The target is a PIN domain-containing protein from Cerasicoccaceae, possibly a single domain of the full protein.

Target sequence: MVIVDTGPLAFLLLPGDMTDLAQRAYDKDPAWGSAPIWRSEFRNIVVRYVREGWVSVAAAEQILRAAEDKMHPRQYNIDSNAVLDLAVQTGLSAYQCEYLALAQDLNLPLVTTQNDLVKAAPKLAISLQDYLDGV

The site combines helical residues, including F11, R48, Y49 and E52, with loops that include L14 to M18 and G53 to S56. The binder is a helical minibinder of 66 residues.

Starting sequence: MSRFEELQNSPAASLVRFVLKKLRKRYGDEEIDKYLKDEGIDIKPDNNFDILKKLNSSFDIKEILK

This is the structural model for those sequences.
Amino acid sequence: MVIVDTGPLAFLLLPGDMTDLAQRAYDKDPAWGSAPIWRSEFRNIVVRYVREGWVSVAAAEQILRAAEDKMHPRQYNIDSNAVLDLAVQTGLSAYQCEYLALAQDLNLPLVTTQNDLVKAAPKLAISLQDYLDGV
Amino acid sequence: MSRFEELQNSPAASLVRFVLKKLRKRYGDEEIDKYLKDEGIDIKPDNNFDILKKLNSSFDIKEILK
Repeated sequence: MVIVDTGPLAFLLLPGDMTDLAQRAYDKDPAWGSAPIWRSEFRNIVVRYVREGWVSVAAAEQILRAAEDKMHPRQYNIDSNAVLDLAVQTGLSAYQCEYLALAQDLNLPLVTTQNDLVKAAPKLAISLQDYLDGV
Repeated sequence: MSRFEELQNSPAASLVRFVLKKLRKRYGDEEIDKYLKDEGIDIKPDNNFDILKKLNSSFDIKEILK
């Protein structure tokens, strides 16, 4: 199991040039866990793609169902003090620290597409490419 | 505010590159270079949705993404 933010999920399910990279990561470990805010963030991304005309409403409905199918069904509780402490230590947003707090709690890596996450928390976060390249 | 939309590896950036690759294959590099120049499009990490708006107004996106 690895922890992911919405970046790998968006690469996997939305149109773009990073779908094969995200599929390789899913094939390597299909047990993707995440912080509960992933649903709100992913819905926001999909709604924006619909509003901008890149995805139809019907396709968006299928994408949202596929996201629920790909993501581990367990709902995790995120400790508020852990989020606060990580945000103070790293300078990252509270939203970013939700994912870091979960990864830290479970002692699992956060696989992310956000370079600032990897730079600020290199002991917890790994880029999608480095995850695929191995240890 | 979402920081992942501002990053180099954002979903929007991935879509811009994907669409431009499809357009170059369909219309040729010279025509797409001229389009980008004429529209004043300079691809940067922080303007991807603005670029997507211009592409969506200029080309049949349903055909491109099929």

Nothing here is measured: structures and binding effects are all computational predictions. Each variant is built on the running best, and its mutations carry forward only if it ranks higher.

## Variant 1: A12→G, V19→A

In binder helix 1, A12 hydrogen-bonds through its backbone to target Y49, and V19 rests against target W54. Benchmarked against the running best, the variant ranks about equally for predicted binding. G12 keeps the bond, which needs no side chain. A19 loses W54, but the pose shifts and binder F49 reaches that ring, perhaps compensating.

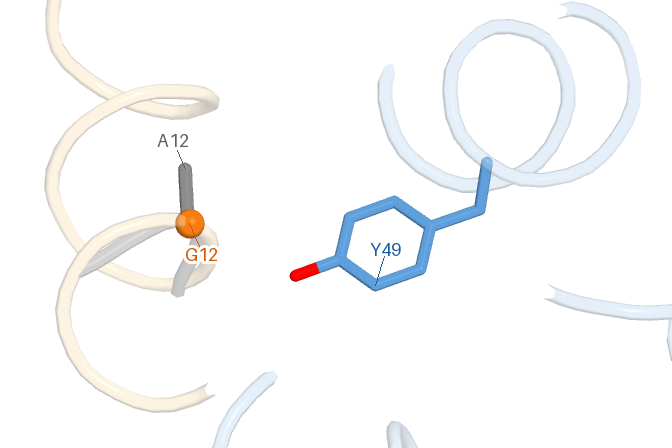
A12→G beside target Y49, with the old side chain gray, the new one orange and target residues blue. Dashes in these pictures mark polar contacts in a single prediction; the text goes by what most predictions agree on, which may be fewer bonds.

## Variant 2: E5→D, L15→Y

Also in helix 1, E5 has no steady target contact, while L15 sits among target P15, Y49 and W54. If you make these mutations, predicted binding goes down. No reliable pose emerges. Tyrosine may be too bulky for leucine's niche, though neither mutation is tested alone.

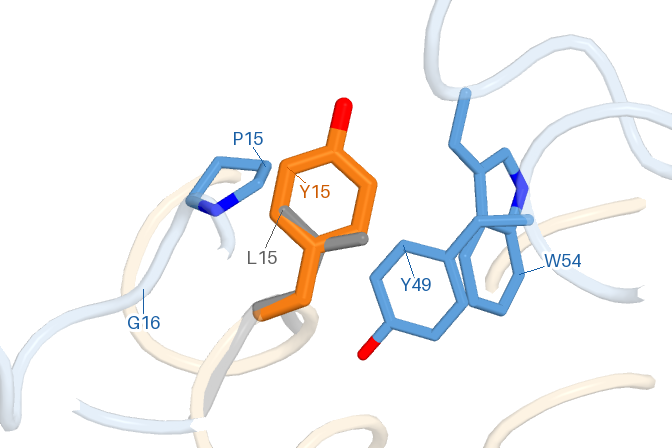
L15→Y with target P15, G16, Y49 and W54.

## Variant 3: R3→E, R17→Q

Binder R3 makes no lasting contact, and R17 forms a salt bridge with target D17. With both mutations in place, the modelled binder appears to match the running best. Q17 still touches D17 but loses the charge pairing. In a shifted pose, E3 hydrogen-bonds to target S93 and meets Y95, possibly offsetting the loss.

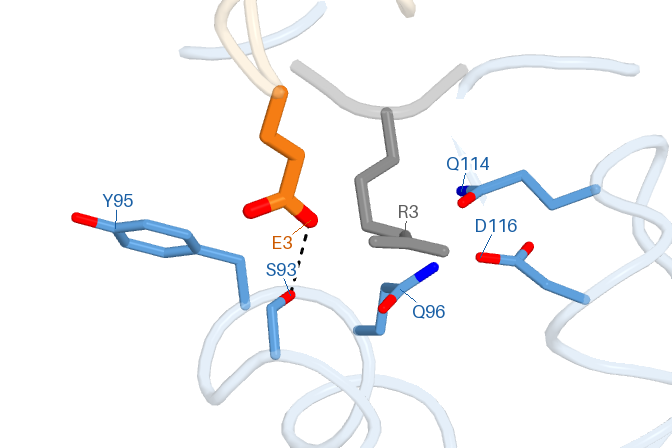
R3→E with target S93, Y95, Q96, Q114 and D116.

## Variant 4: L55→A, L65→A

Binder L55 in helix 3 and L65 in helix 4 both lie against target W54. Note re this pair: it weakens predicted affinity. The complex has no dependable pose. Trimming two leucines may strip nonpolar cover from the tryptophan or loosen the binder's own core.

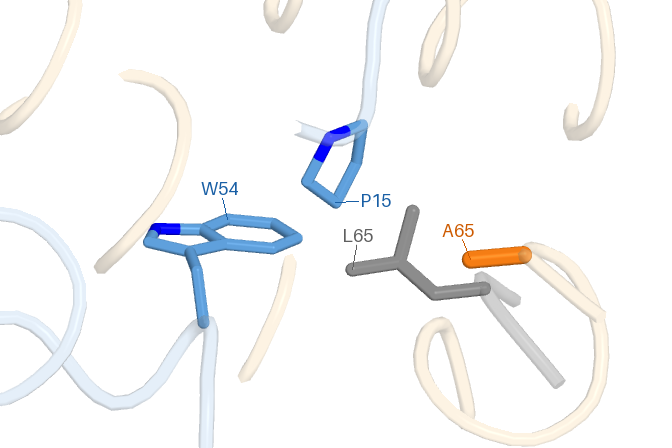
L65→A with target P15 and W54.

## Variant 5: F4→M, F49→I

Binder F4 has no steady contact, while F49 in helix 3 leans on target R48, Y49 and E52. Benchmarked against the running best, this variant ranks far higher for predicted binding and replaces it.

M4 makes no steady contact either, but I49 meets target W54. Binder K62 now touches W54 and hydrogen-bonds to the target G53 backbone, while V19, L55 and L65 leave W54. The smaller isoleucine may let the binder settle better around this loop, but the credit belongs to the pair.

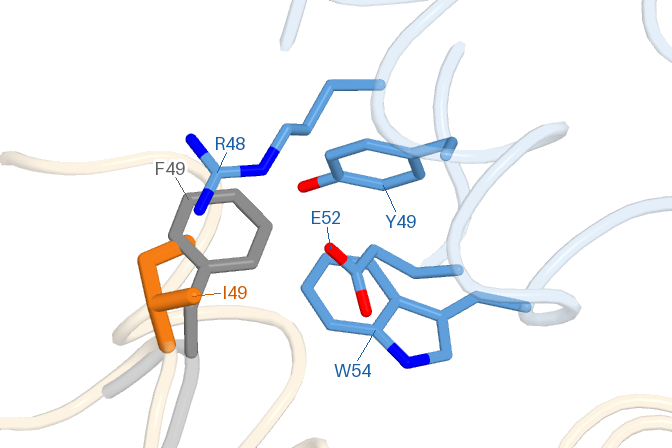
F49→I with target R48, Y49, E52 and W54.

## Variant 6: Q8→E

Binder Q8, in helix 1, has no consistent target partner. If you make Q8→E, predicted binding stays about the same. E8 finds no partner either, which probably explains why the added charge matters little.

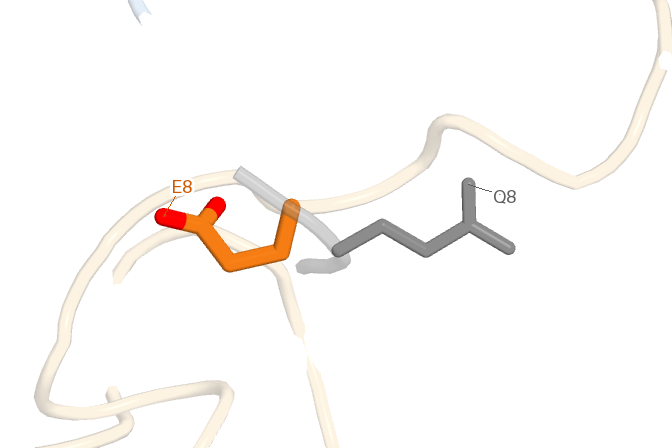
Q8→E, with no target residue close enough to draw.

## Variant 7: A12→Y, L52→E

Binder A12 now only grazes target Y49, and L52 in helix 3 packs against W54. With these mutations in place, the binder is predicted to underperform the running best by a wide margin.

Y12 reaches target R48, Y49 and W54, and E52 forms a salt bridge with R48 while still touching W54. However, binder I49 loses W54, and K53 loses its salt bridge to target E52. Crowding by tyrosine or a charge beside the tryptophan could outweigh the new contacts.

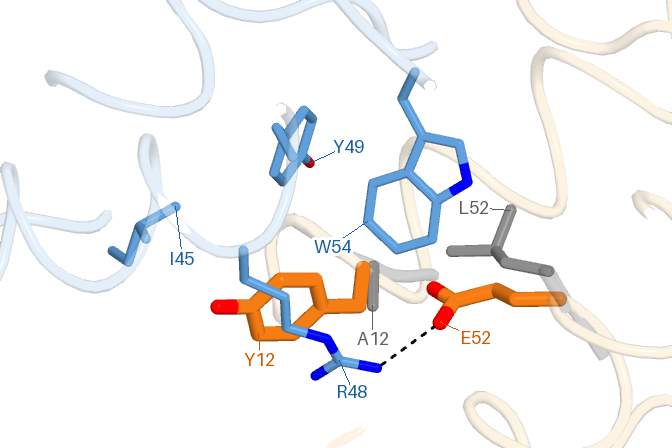
A12→Y and L52→E with target I45, R48, Y49 and W54.

## Variant 8: E5→Q, L52→I

Binder E5 lacks a steady partner, and L52 contacts target W54. Note re these mutations: they sharply weaken predicted affinity. No convincing pose is found. Isoleucine is just as nonpolar as leucine but branches nearer the backbone, so shape may be responsible, although E5→Q could contribute.

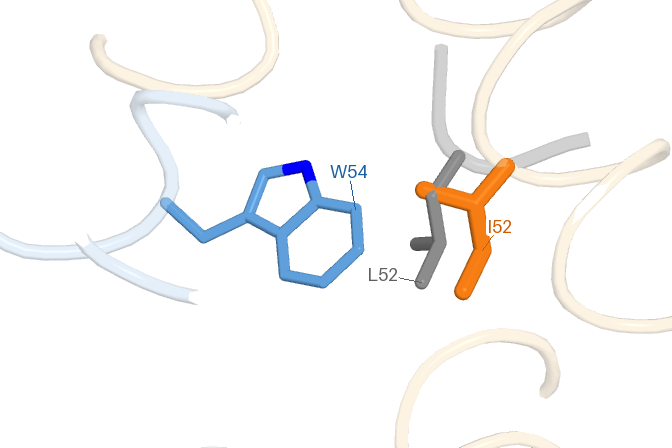
L52→I beside target W54.

## Variant 9: M1→A, S14→N

M1, at the binder's tip, has no steady contact. S14 in helix 1 touches target F11 and hydrogen-bonds to the D17 side chain and the backbones of D17 and M18. Benchmarked against the running best, the variant ranks far lower for predicted binding.

A1 stays unengaged. N14 touches F11, G16 and M18, but of the hydrogen bonds only the backbone-to-backbone one with D17 survives. Asparagine may be too long to replace serine's hydroxyl here.

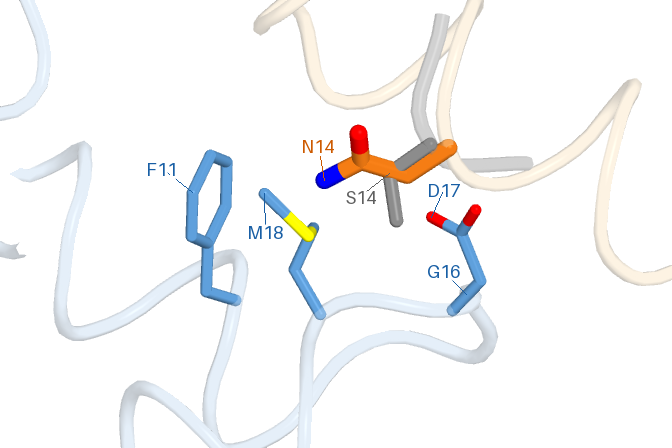
S14→N with target F11, G16, D17 and M18.

## Variant 10: M1→A

Here the unengaged binder M1 is mutated alone. If you make M1→A, predicted binding essentially stays put. A1 touches target N115 without evident benefit. This points to S14→N as the cause of the previous drop.

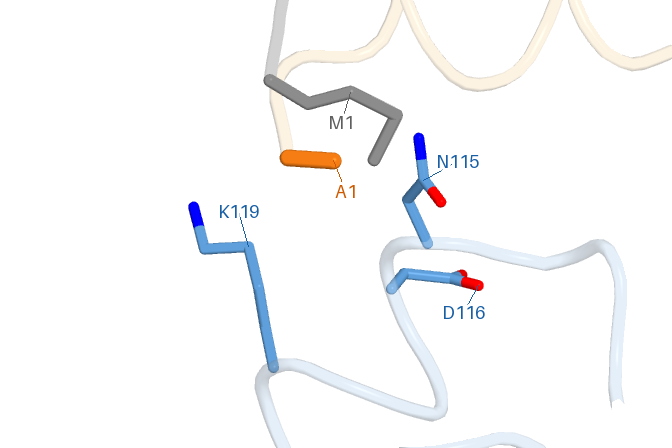
M1→A with target N115, D116 and K119.

## Variant 11: K62→V

Binder K62, in helix 4, lies along target G53 to S56 and hydrogen-bonds to the G53 backbone. With K62→V in place, the modelled binder falls far below the running best. Its pose becomes uncertain. Valine lacks both lysine's reach and its amino group, so it probably cannot hold this loop.

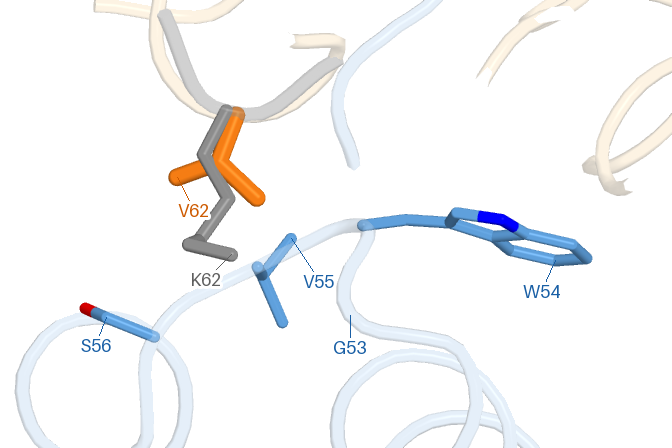
K62→V laid onto the earlier design's pose, with target G53, W54, V55 and S56.

## Variant 12: N9→Q

Binder N9, in helix 1, touches target T113 and hydrogen-bonds to N115. Note re N9→Q: it leaves predicted affinity about as is. The longer Q9 only brushes F11, T113 and N115, suggesting that the original bond contributes little.

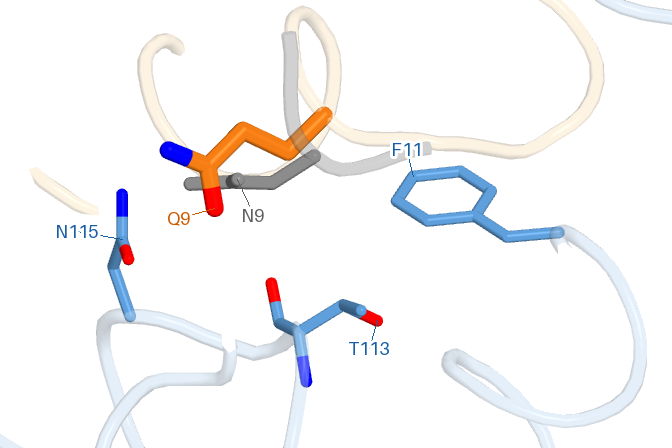
N9→Q with target F11, T113 and N115.

## Variant 13: L52→V

Binder L52, which rests on target W54, is now changed alone. Benchmarked against the running best, the variant ranks far lower for predicted binding. It yields no trustworthy pose. Together with the glutamate and isoleucine variants, this suggests that leucine's particular shape matters, either against W54 or in supporting helix 3.

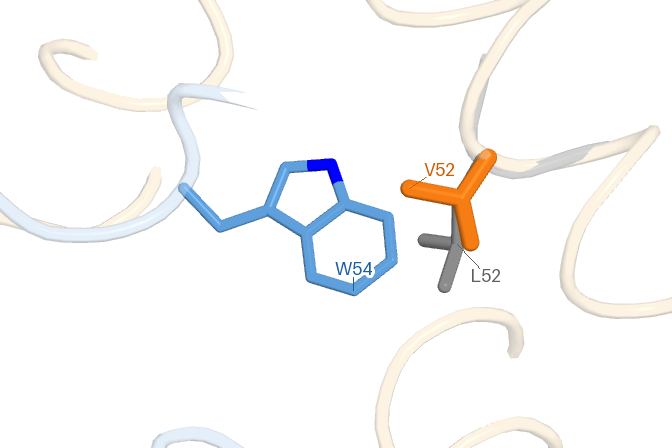
L52→V beside target W54.

## Variant 14: A12→W, I61→K

Binder A12 lightly touches target Y49, and I61 in helix 4 contacts W54. If you make both mutations, predicted binding goes down.

W12 meets R48 and Y49, K61 meets G53 and W54, and the pose shifts. As with Y12, binder I49 loses W54 and K53 loses target E52. The repeat suggests that a large ring at position 12 displaces helix 3, though both variants carry a second mutation.

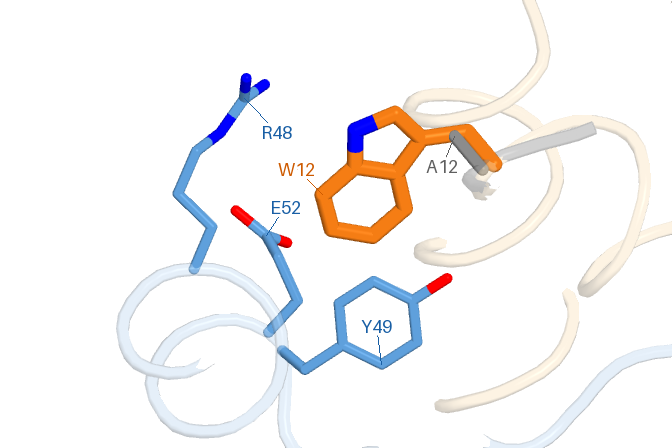
A12→W with target R48, Y49 and E52.

## Variant 15: M1→L

Binder M1 still has no regular target partner. With M1→L in place, the binder is predicted to roughly match the running best. L1 has none either, consistent with a tolerant chain end.

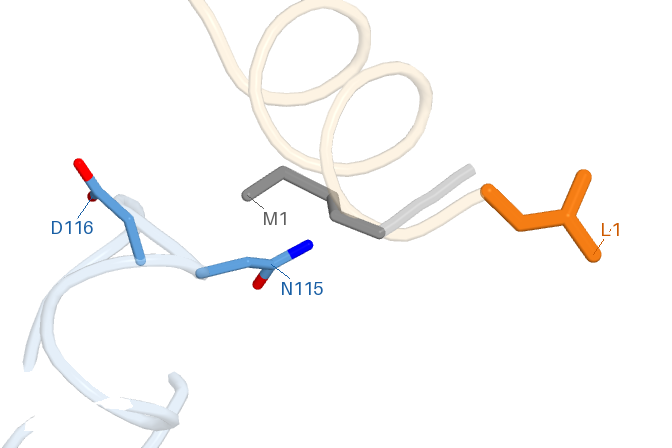
M1→L with target N115 and D116.

## Variant 16: N56→S

Binder N56, in helix 3, hydrogen-bonds to the target E52 backbone and touches W54. Note re N56→S: it weakens predicted affinity. S56 hydrogen-bonds to W54 instead, and binder K62 loses its bond to G53. Serine seems too short to reach E52, so one new bond replaces two.

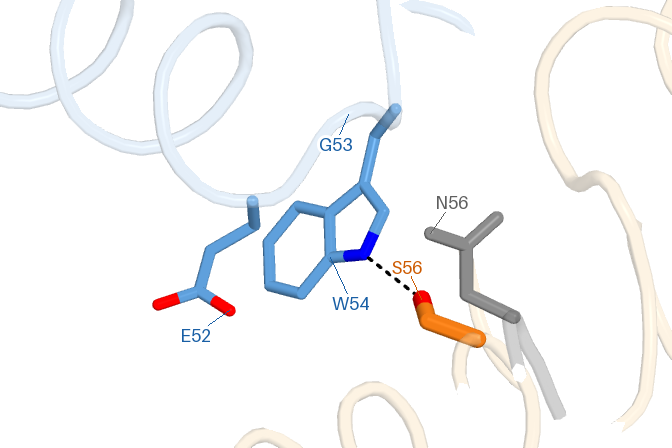
N56→S with target E52, G53 and W54.

## Variant 17: S10→M

Binder S10, in helix 1, makes only faint contact with target F11. Benchmarked against the running best, the variant ranks higher for predicted binding and is kept.

M10 packs against F11, and its flexible, nonpolar chain probably covers the ring better than serine does. Binder Q8 also gains a hydrogen bond to target N44, while E6 comes near the like-charged D116.

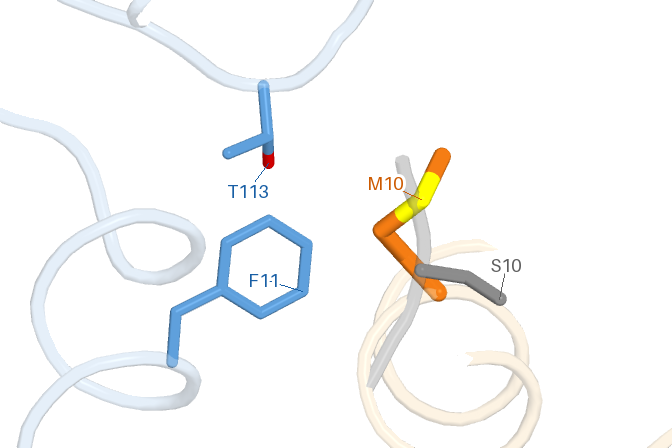
S10→M with target F11 and T113.

## The resulting design

The best design overall carries F4→M, F49→I and S10→M. Its predicted binding is far better than the start's, and its interface is modelled with confidence.

Final sequence: MSRMEELQNMPAASLVRFVLKKLRKRYGDEEIDKYLKDEGIDIKPDNNIDILKKLNSSFDIKEILK

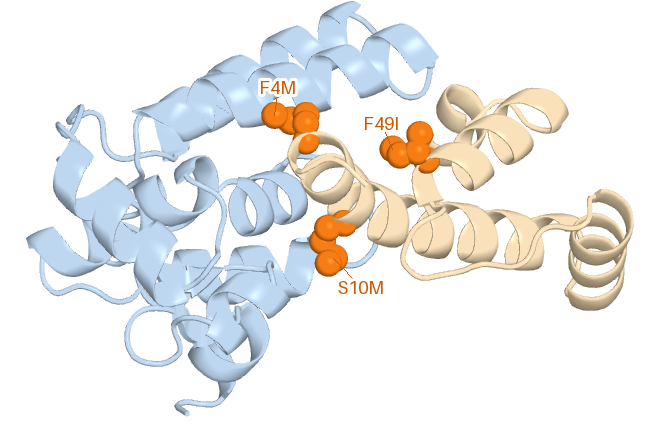
The final complex, with the target pale blue, the binder pale orange and side chains that differ from the start as orange spheres.

## What this target wants

The predictions favor nonpolar side chains around target W54: binder L15, I49, L52 and I61. Leucine at 52 has the firmest support, whereas I49 arrives together with M4. Target F11 favors methionine over serine at binder position 10.

The favored polar residues are those with the reach to meet the target's loops: a small S14 at D17 and M18, N56 at the E52 backbone, and a long K62 along G53 to S56. Binder positions 1, 8 and 9 tolerate the substitutions tried.

The predictions argue against valine at 52 or 62, asparagine at 14 and serine at 56. On evidence from paired mutations only, they also disfavor aromatic rings at 12 or 15, glutamate or isoleucine at 52, lysine at 61, and trimming L55 and L65 together.